# Mutating a minibinder against Halomonas phosphohistidine phosphatase

The target is phosphohistidine phosphatase from Halomonas: MPRELLLLRHGKSDWSKPVCDMARPLKQRGKRGSRRMGAWLAREGRVPERILTSPAERARATAETCAKAMGLARDAVVIEASLYEAGPEALVQAVACCPAAVSRLMVVGHNPGLEALLVWLLPESPPVPDDGKLLPTASLARLTLDGPWSSLGAGKARLVEIQRVRELPADLP

The starting binder is: MSEEEEEEEDEEIRKYFKDERAYRIFRRARRVVRRFLEKRASGGTSPADEEEYRFQKKLLKYLGRQYSDNREDFEEILKRLLR

Predicted complex (target, then binder):
């Protein structure tokens, strides 16, 4: 059975406050988008068994809001220090360590690392939409791979979809 | 390439990136590509080397096009880096 990797870029951040980057919070729009993304995943039967998140406040809040909307237990969200501003190598390492019993994993992180990982994992570069944004804030890429998590590597995944938060159905909570 | 030459090249390229994280990812991919090109020039490469080169090159092109400040100038730099 193929494994699914969900790459979720954190929601819209609040730049109005004089805080360090690690502490930068989500905007209300970002929180709402995270809730709607979680509700959508639950409705579509794509709830991950584990969520790995960057420790950055904006990423952690995205992950926790999404998890709550999906009805996941608190311990399904795991904070992974190596994901903060991570490049593809650190992201792959974190995914490769995922337990074999997990069949659907979500990673909540940052661009450009998530976009770089996406480009590297796919056999061909995904098309960039007309607005120039492959993975805008609060967007989710859903990938499949045919092997264990430890086999993740260059060209080893297939892109199923990219779901933007603004394109989610209007009838979500 | 010497460490000094790498640092000079790093400094030249850095000027094209406002996003430090994009620059760091680009720099790492470029160094993998450079090591591959050196290996090809001096002794040949394995199929695994060629595969990794293909994907790192794709990543360099993506980051240069999406995250550099001056796409036209950067395209010329990409051509030089991939020789």
């Amino acid at each position: 059975m193929p494994r699914e990797l969900l790459l979720l870029r954190h929601g819209k951040s609040d730049w109005s406050k004089p805080v360090c980057d690690m502490a930068r919070p989500l905007k209300q729009r970002g929180k709402r988008g995270s809730r709607r993304m979680g509700a959508w995943l639950a409705r579509e039967g794509r709830v991950p068994e584990r969520i790995l998140t960057s420790p950055a406040e904006r990423a952690r809040a995205t992950a926790e809001t999404c998890a709550k909307a999906m009805g996941l237990a608190r311990d399904a969200v795991v904070i992974e220090a190596s994901l903060y501003e991570a490049g593809p190598e650190a992201l792959v390492q974190a995914v490769a360590c995922c337990p074999a019993a997990v069949s659907r994993l979500m990673v909540v992180g940052h661009n450009p690392g998530l976009e770089a990982l996406l480009v590297w994992l796919l056999p061909e570069s995904p098309p960039v939409p007309d607005d120039g944004k492959l993975l805008p804030t609060a967007s989710l890429a859903r990938l499949t791979l045919d092997g264990p998590w430890s086999s993740l590597g260059a060209g080893k995944a297939r892109l199923v979809e990219i779901q933007r938060v603004r394109e989610l159905p209007a009838d979500l909570p | 390439m010497s460490e000094e030459e790498e640092e000079e090249e790093d400094e030249e390229i850095r000027k094209y990136f406002k996003d430090e994280r994009a620059y760091r990812i680009f720099r790492r991919a470029r160094r993998v590509v450079r090591r591959f090109l050196e290996k090809r020039a001096s002794g040949g490469t394995s199929p695994a080397d060629e595969e990794e080169y293909r994907f790192q090159k794709k990543l360099l092109k993506y980051l240069g096009r999406q995250y550099s400040d001056n796409r036209e100038d950067f395209e010329e730099i990409l051509k030089r880096l991939l020789r």

All structures here are computed models, and every effect on binding is an estimate that no experiment has tested.

1. The first step mutates the binder with D19->E, Q66->I and Y67->W. D19 grazes target P112, Q66 rests on target V128, and Y67 lies against P112 while hydrogen-bonding to target E115. The variant is predicted to bind far worse. W67 keeps the tyrosine's partners and adds target N111, but E19 and I66 make little contact, and binder Y62 stops packing against E115. The larger ring may disturb its neighbor, though any of the mutations could be responsible.

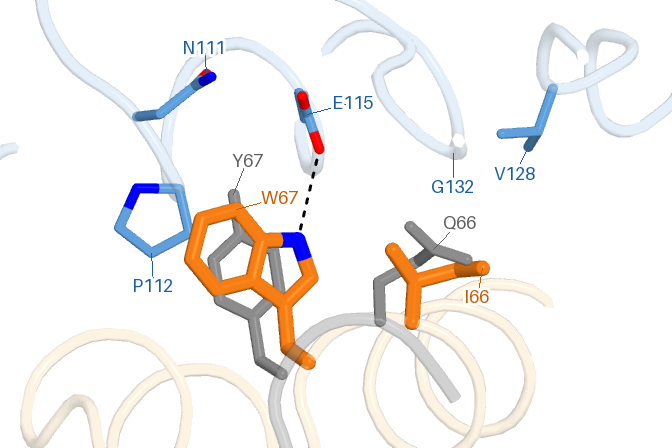
Y67->W and Q66->I near target P112, E115 and V128, with old side chains gray, new ones orange and target residues blue. Each close-up shows one of several predicted models, with close polar atoms joined by dashes; the text counts only contacts that most of the models share.

2. Next, Y67->W is combined with I25->T and R28->F in the binder's helix 2. I25 nestles among target G87, P88, P112 and A116, and R28 forms a salt bridge with target E89. These mutations are expected to reduce affinity sharply. T25 reaches only P88, F28 touches E89 without pairing charges, and binder A22 leaves P112, while W67 behaves as before. Poorer coverage of the nonpolar patch is a likely cause.

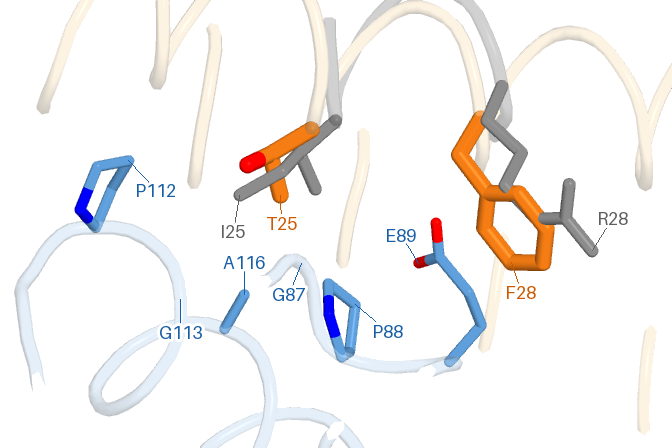
I25->T and R28->F beside target G87, P88, E89, P112 and A116.

3. R28->Y replaces the partner of target E89, and F55->L replaces a helix 3 ring that sits against target P123, A154 and G155. Predicted binding is much worse. The model cannot place this binder reliably, so there are no contacts to explain why.

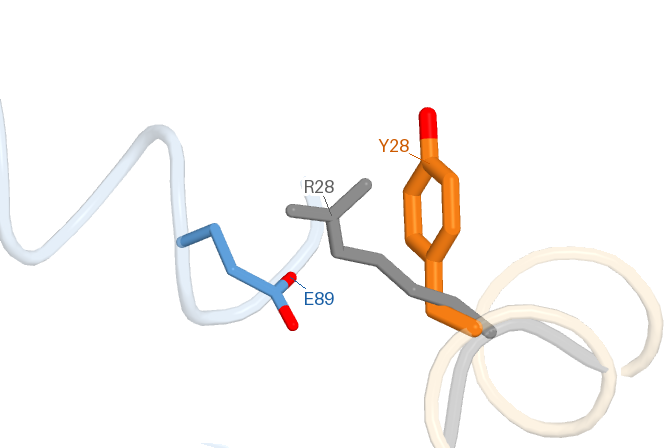
R28->Y near target E89, with the variant superposed on the parent's pose.

4. This step makes R21->F and K58->M. Binder R21 touches target E85 and P112, close to the target's own positively charged R58. Binder K58 hydrogen-bonds to the target backbone at V119 and L122. A large reduction in affinity is expected. F21 keeps the packing, but M58 merely leans on target E124 and S125, and the binder shifts. Methionine cannot donate hydrogen bonds to backbone carbonyls, so an anchor has probably been lost.

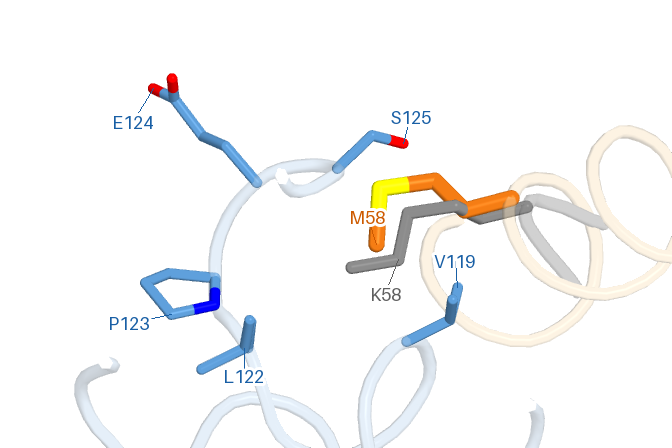
K58->M alongside target V119, L122, E124 and S125.

5. In helix 3, F55->M changes the contact with target P123, A154 and G155, while L59->F enlarges the residue facing target A116. The pair is predicted to bind far worse than the parent sequence. No trustworthy binding mode emerges, so crowding by the new ring is only a guess.

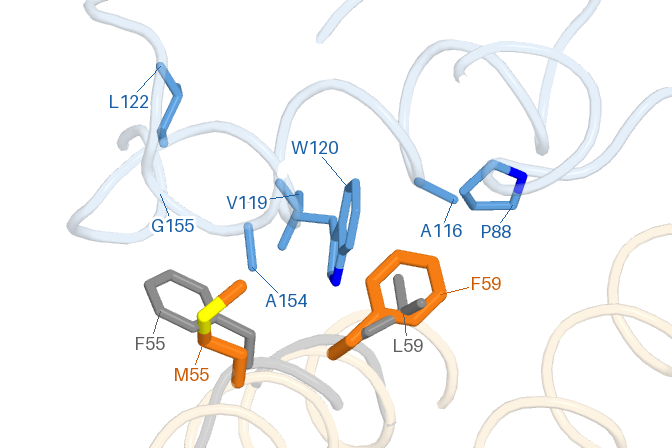
F55->M and L59->F, overlaid on the parent's pose, near target A116, W120 and A154.

6. R21->E reverses a charge near target E85, P112 and R58, and F55->V shrinks the side chain on target P123, A154 and G155. This is expected to enhance affinity, and the variant becomes the parent sequence. V55 meets target W120 and A154, binder L59 gains target V119, and binder R54 bonds to the P123 backbone. E21 keeps its packing, exchanging a like-charge neighbor at target R58 for one at E85. The smaller valine may let helix 3 settle closer, although neither mutation is tested alone.

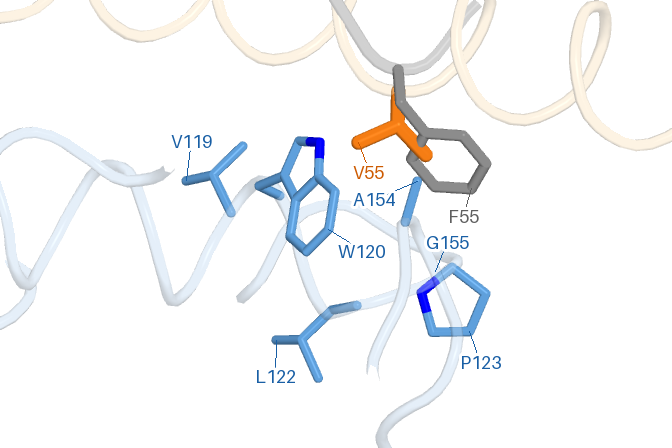
F55->V among target W120, P123, A154 and G155.

7. R24->Y and Q56->Y put tyrosines at binder positions that only brush target E85 and W120, respectively. The result is predicted to bind much worse. Y24 finds no lasting partner, whereas Y56 hydrogen-bonds to target E89 and W120. The binder moves, however, and its E52 loses both packing and a hydrogen bond with W120, while its R54 releases target P123. The new bonds apparently fail to repay those displaced.

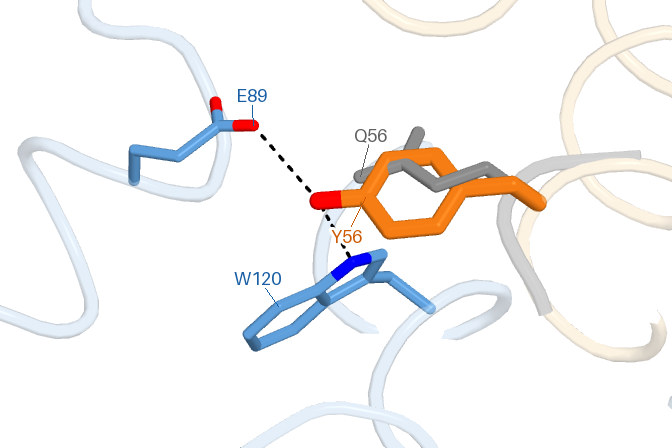
Q56->Y with target E89 and W120.

8. Helix 3 now receives V55->A, K58->R and Y62->F. V55 touches target W120 and A154, and K58 bonds to the target backbone at V119, L122 and P123. Y62 lies across target E115, V119 and L134, hydrogen-bonding to E115. Predicted binding is better, and all three mutations join the parent sequence. A55 stays on W120, while binder R58 bonds to L122 and P123 and extends along target E124 and S125; binder R54 loses its backbone bond. F62 retains the ring's packing, suggesting that the hydroxyl is dispensable, but the gain cannot be assigned to one mutation.

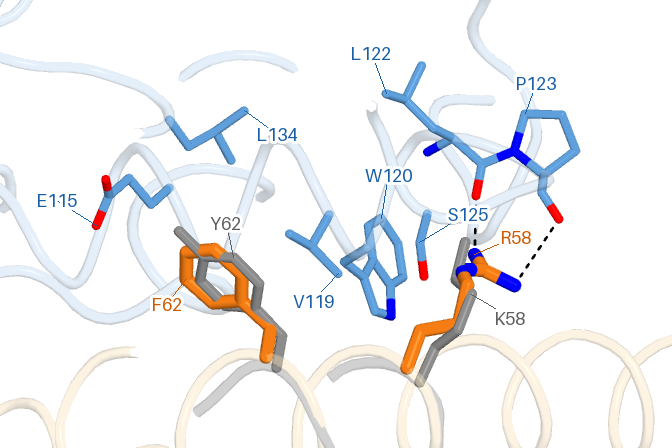
K58->R and Y62->F against target E115, V119, L122, P123 and L134.

9. The next mutations are R28->E, Q66->H and N70->D. Binder R28 pairs with target E89, Q66 now just skims target V128 and G132, and N70 sits in a binder loop without a regular partner. Expected affinity is about the same, and the parent sequence stays. H66 contacts V128 and bonds to the G132 backbone, E28 faces the like-charged E89, and D70 remains free. Gains and losses may cancel, or all may be small.

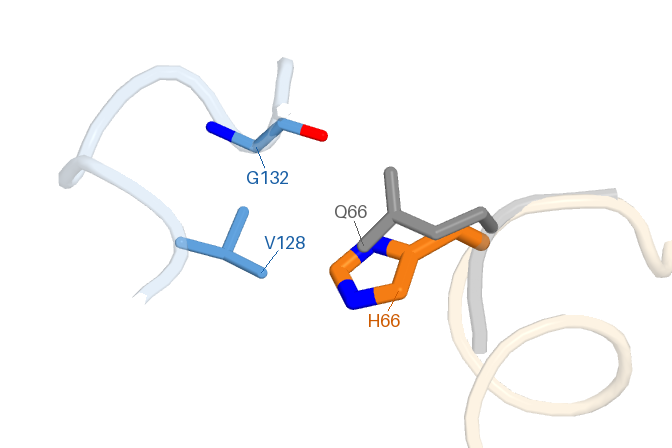
Q66->H near target V128 and G132.

10. E21->H alters the residue on target E85 and P112, while A55->W and Q56->I replace a close and a glancing contact with target W120. Together they are expected to reduce affinity greatly. H21 hydrogen-bonds to E85, W55 lies on target L122, P123, A154 and G155, and I56 makes no stable contact. Binder positions 52, 55 and 56 all lose W120, which suggests that the bulky tryptophan pushes this part of the helix away from it.

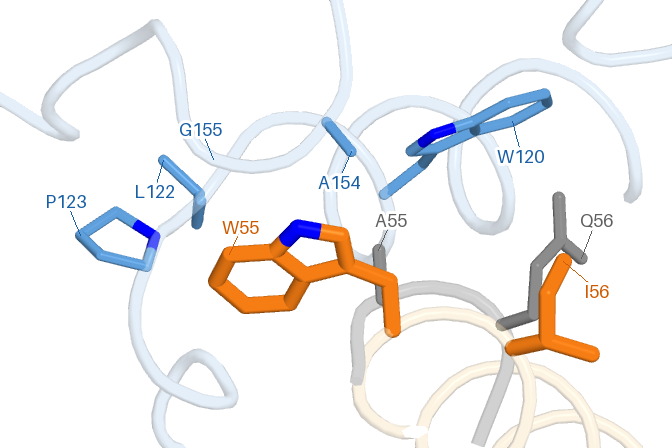
A55->W and Q56->I around target W120, L122, P123 and A154.

11. R28->E and Q66->H return without the loop mutation, again replacing the salt bridge to target E89 and the light touch on target V128 and G132. Predicted binding is essentially unchanged, and neither is kept. E28 has no persistent contact, and H66 rests on V128 without the backbone bond. The salt bridge therefore seems to contribute little.

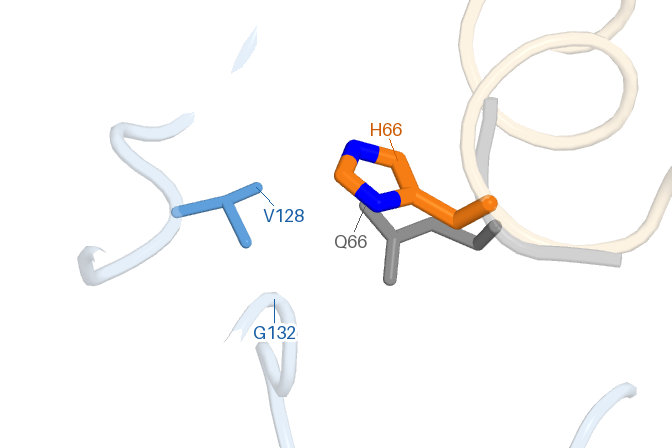
Q66->H beside target V128 and G132.

12. Here R28->E accompanies E21->Q and Q56->N. In the parent sequence, R28 pairs with target E89, E21 sits by the like-charged target E85, and Q56 grazes target W120. The variant is expected to bind about as well, so the parent sequence stands. Q21 hydrogen-bonds to E85, E28 disengages, and N56 remains marginal. Binder R58 gains a bond to target V119 and binder L59 reaches W120, but binder E52 loses its hydrogen bond there, perhaps making an even trade.

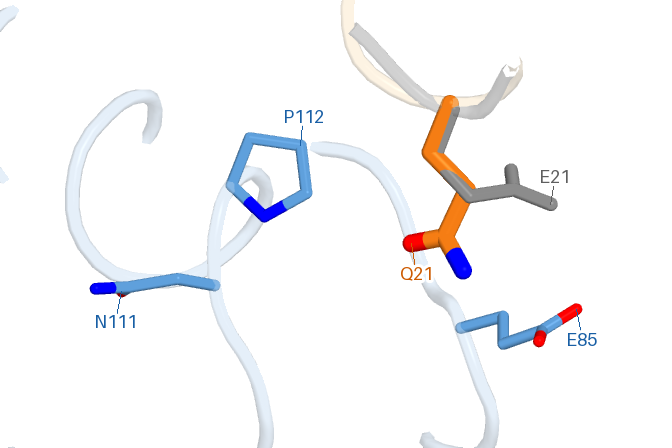
E21->Q with target E85, N111 and P112.

13. A22->Y and I25->N change helix 2 residues that share target P112, with I25 also covering target G87, P88 and A116. Affinity is expected to fall steeply. Both new side chains touch only P112, and binder Y67 loses its hold on that proline. As with threonine in step 2, a polar residue at position 25 probably serves this patch poorly, though the bulk of Y22 may also matter.

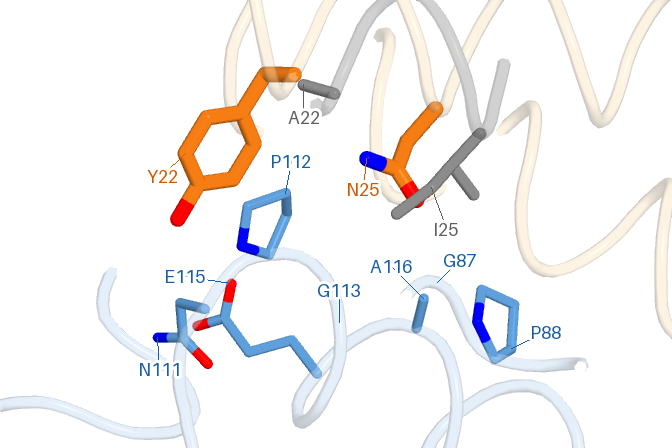
I25->N and A22->Y near target G87, P88, P112 and A116.

14. Q56->E and L63->Q modify binder residues in faint contact with target W120 and P112, respectively. This variant is predicted to bind worse. E56 hydrogen-bonds to W120 while binder E52 loses it, and Q63 only skirts P112 and target A116. Binder Q66 gains a bond to target G132. Competition between the glutamates, or the loss of a nonpolar leucine, could account for the decline.

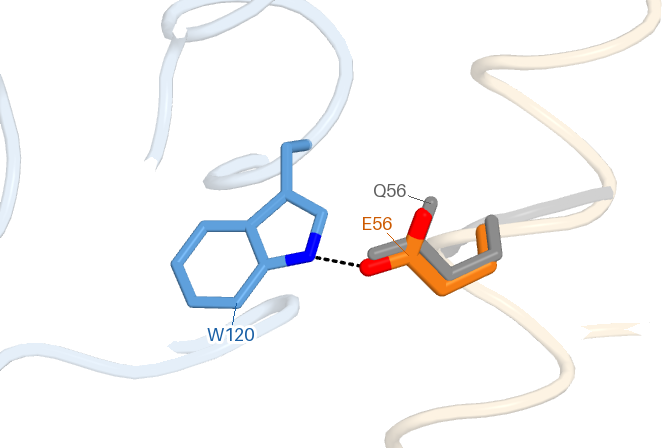
Q56->E next to target W120.

15. E21->D shortens the residue on target E85 and P112, R58->S replaces the binder's link to the target backbone at L122 and P123, and L59->E changes the leucine on target A116 and V119. The prediction is for far worse binding. With no dependable pose, contacts offer no explanation, though serine is plausibly too short to reach the backbone and glutamate costly to bury.

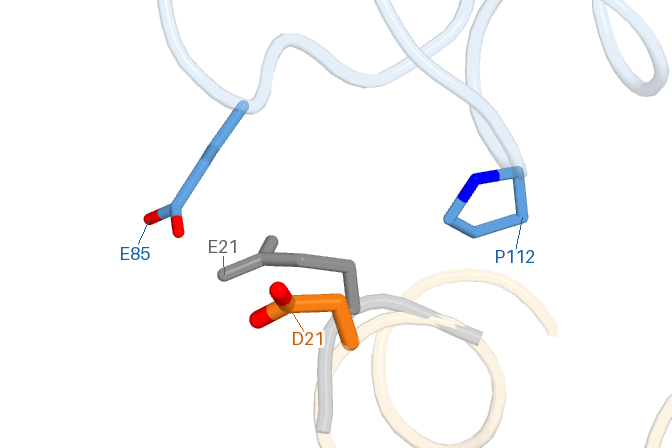
E21->D near target E85 and P112, with the variant placed on the parent's pose.

The best design comes from step 8 and carries R21->E, F55->A, K58->R and Y62->F relative to the start. Its interface is modeled with confidence, and it is predicted to bind far better than the starting binder: MSEEEEEEEDEEIRKYFKDEEAYRIFRRARRVVRRFLEKRASGGTSPADEEEYRAQKRLLKFLGRQYSDNREDFEEILKRLLR

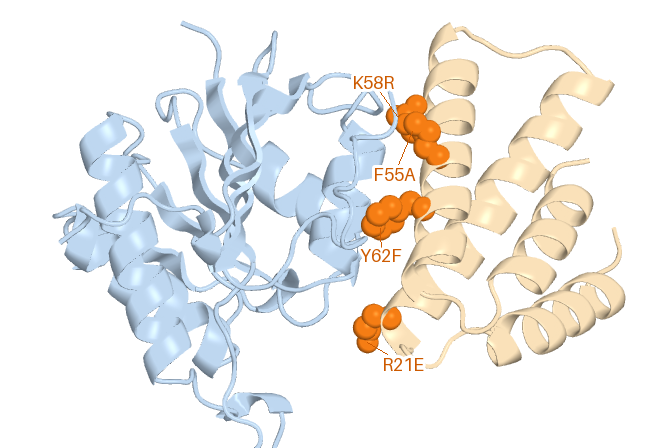
The final complex, with the target pale blue, the binder pale orange and side chains that differ from the start as orange spheres.

The predictions favor a binder that covers the target's nonpolar surface from P88 and P112 to A116, V119 and L134. In this binder, that job falls to a small A22, aliphatic I25 and L59, and aromatic F62 and Y67, with the tyrosine also bonding to target E115. They also favor a long hydrogen-bond donor at binder position 58 for the target backbone around L122 and P123, and a small residue at 55 that lets binder E52 engage target W120. Glutamate or glutamine appears acceptable at binder position 21, and the salt bridge from 28 looks optional.

Because mutations always come in groups, the warnings are inferences: avoid polar residues at binder positions 25 and 59, tryptophan at 55 or 67, and new hydrogen bonds that displace existing packing on target W120.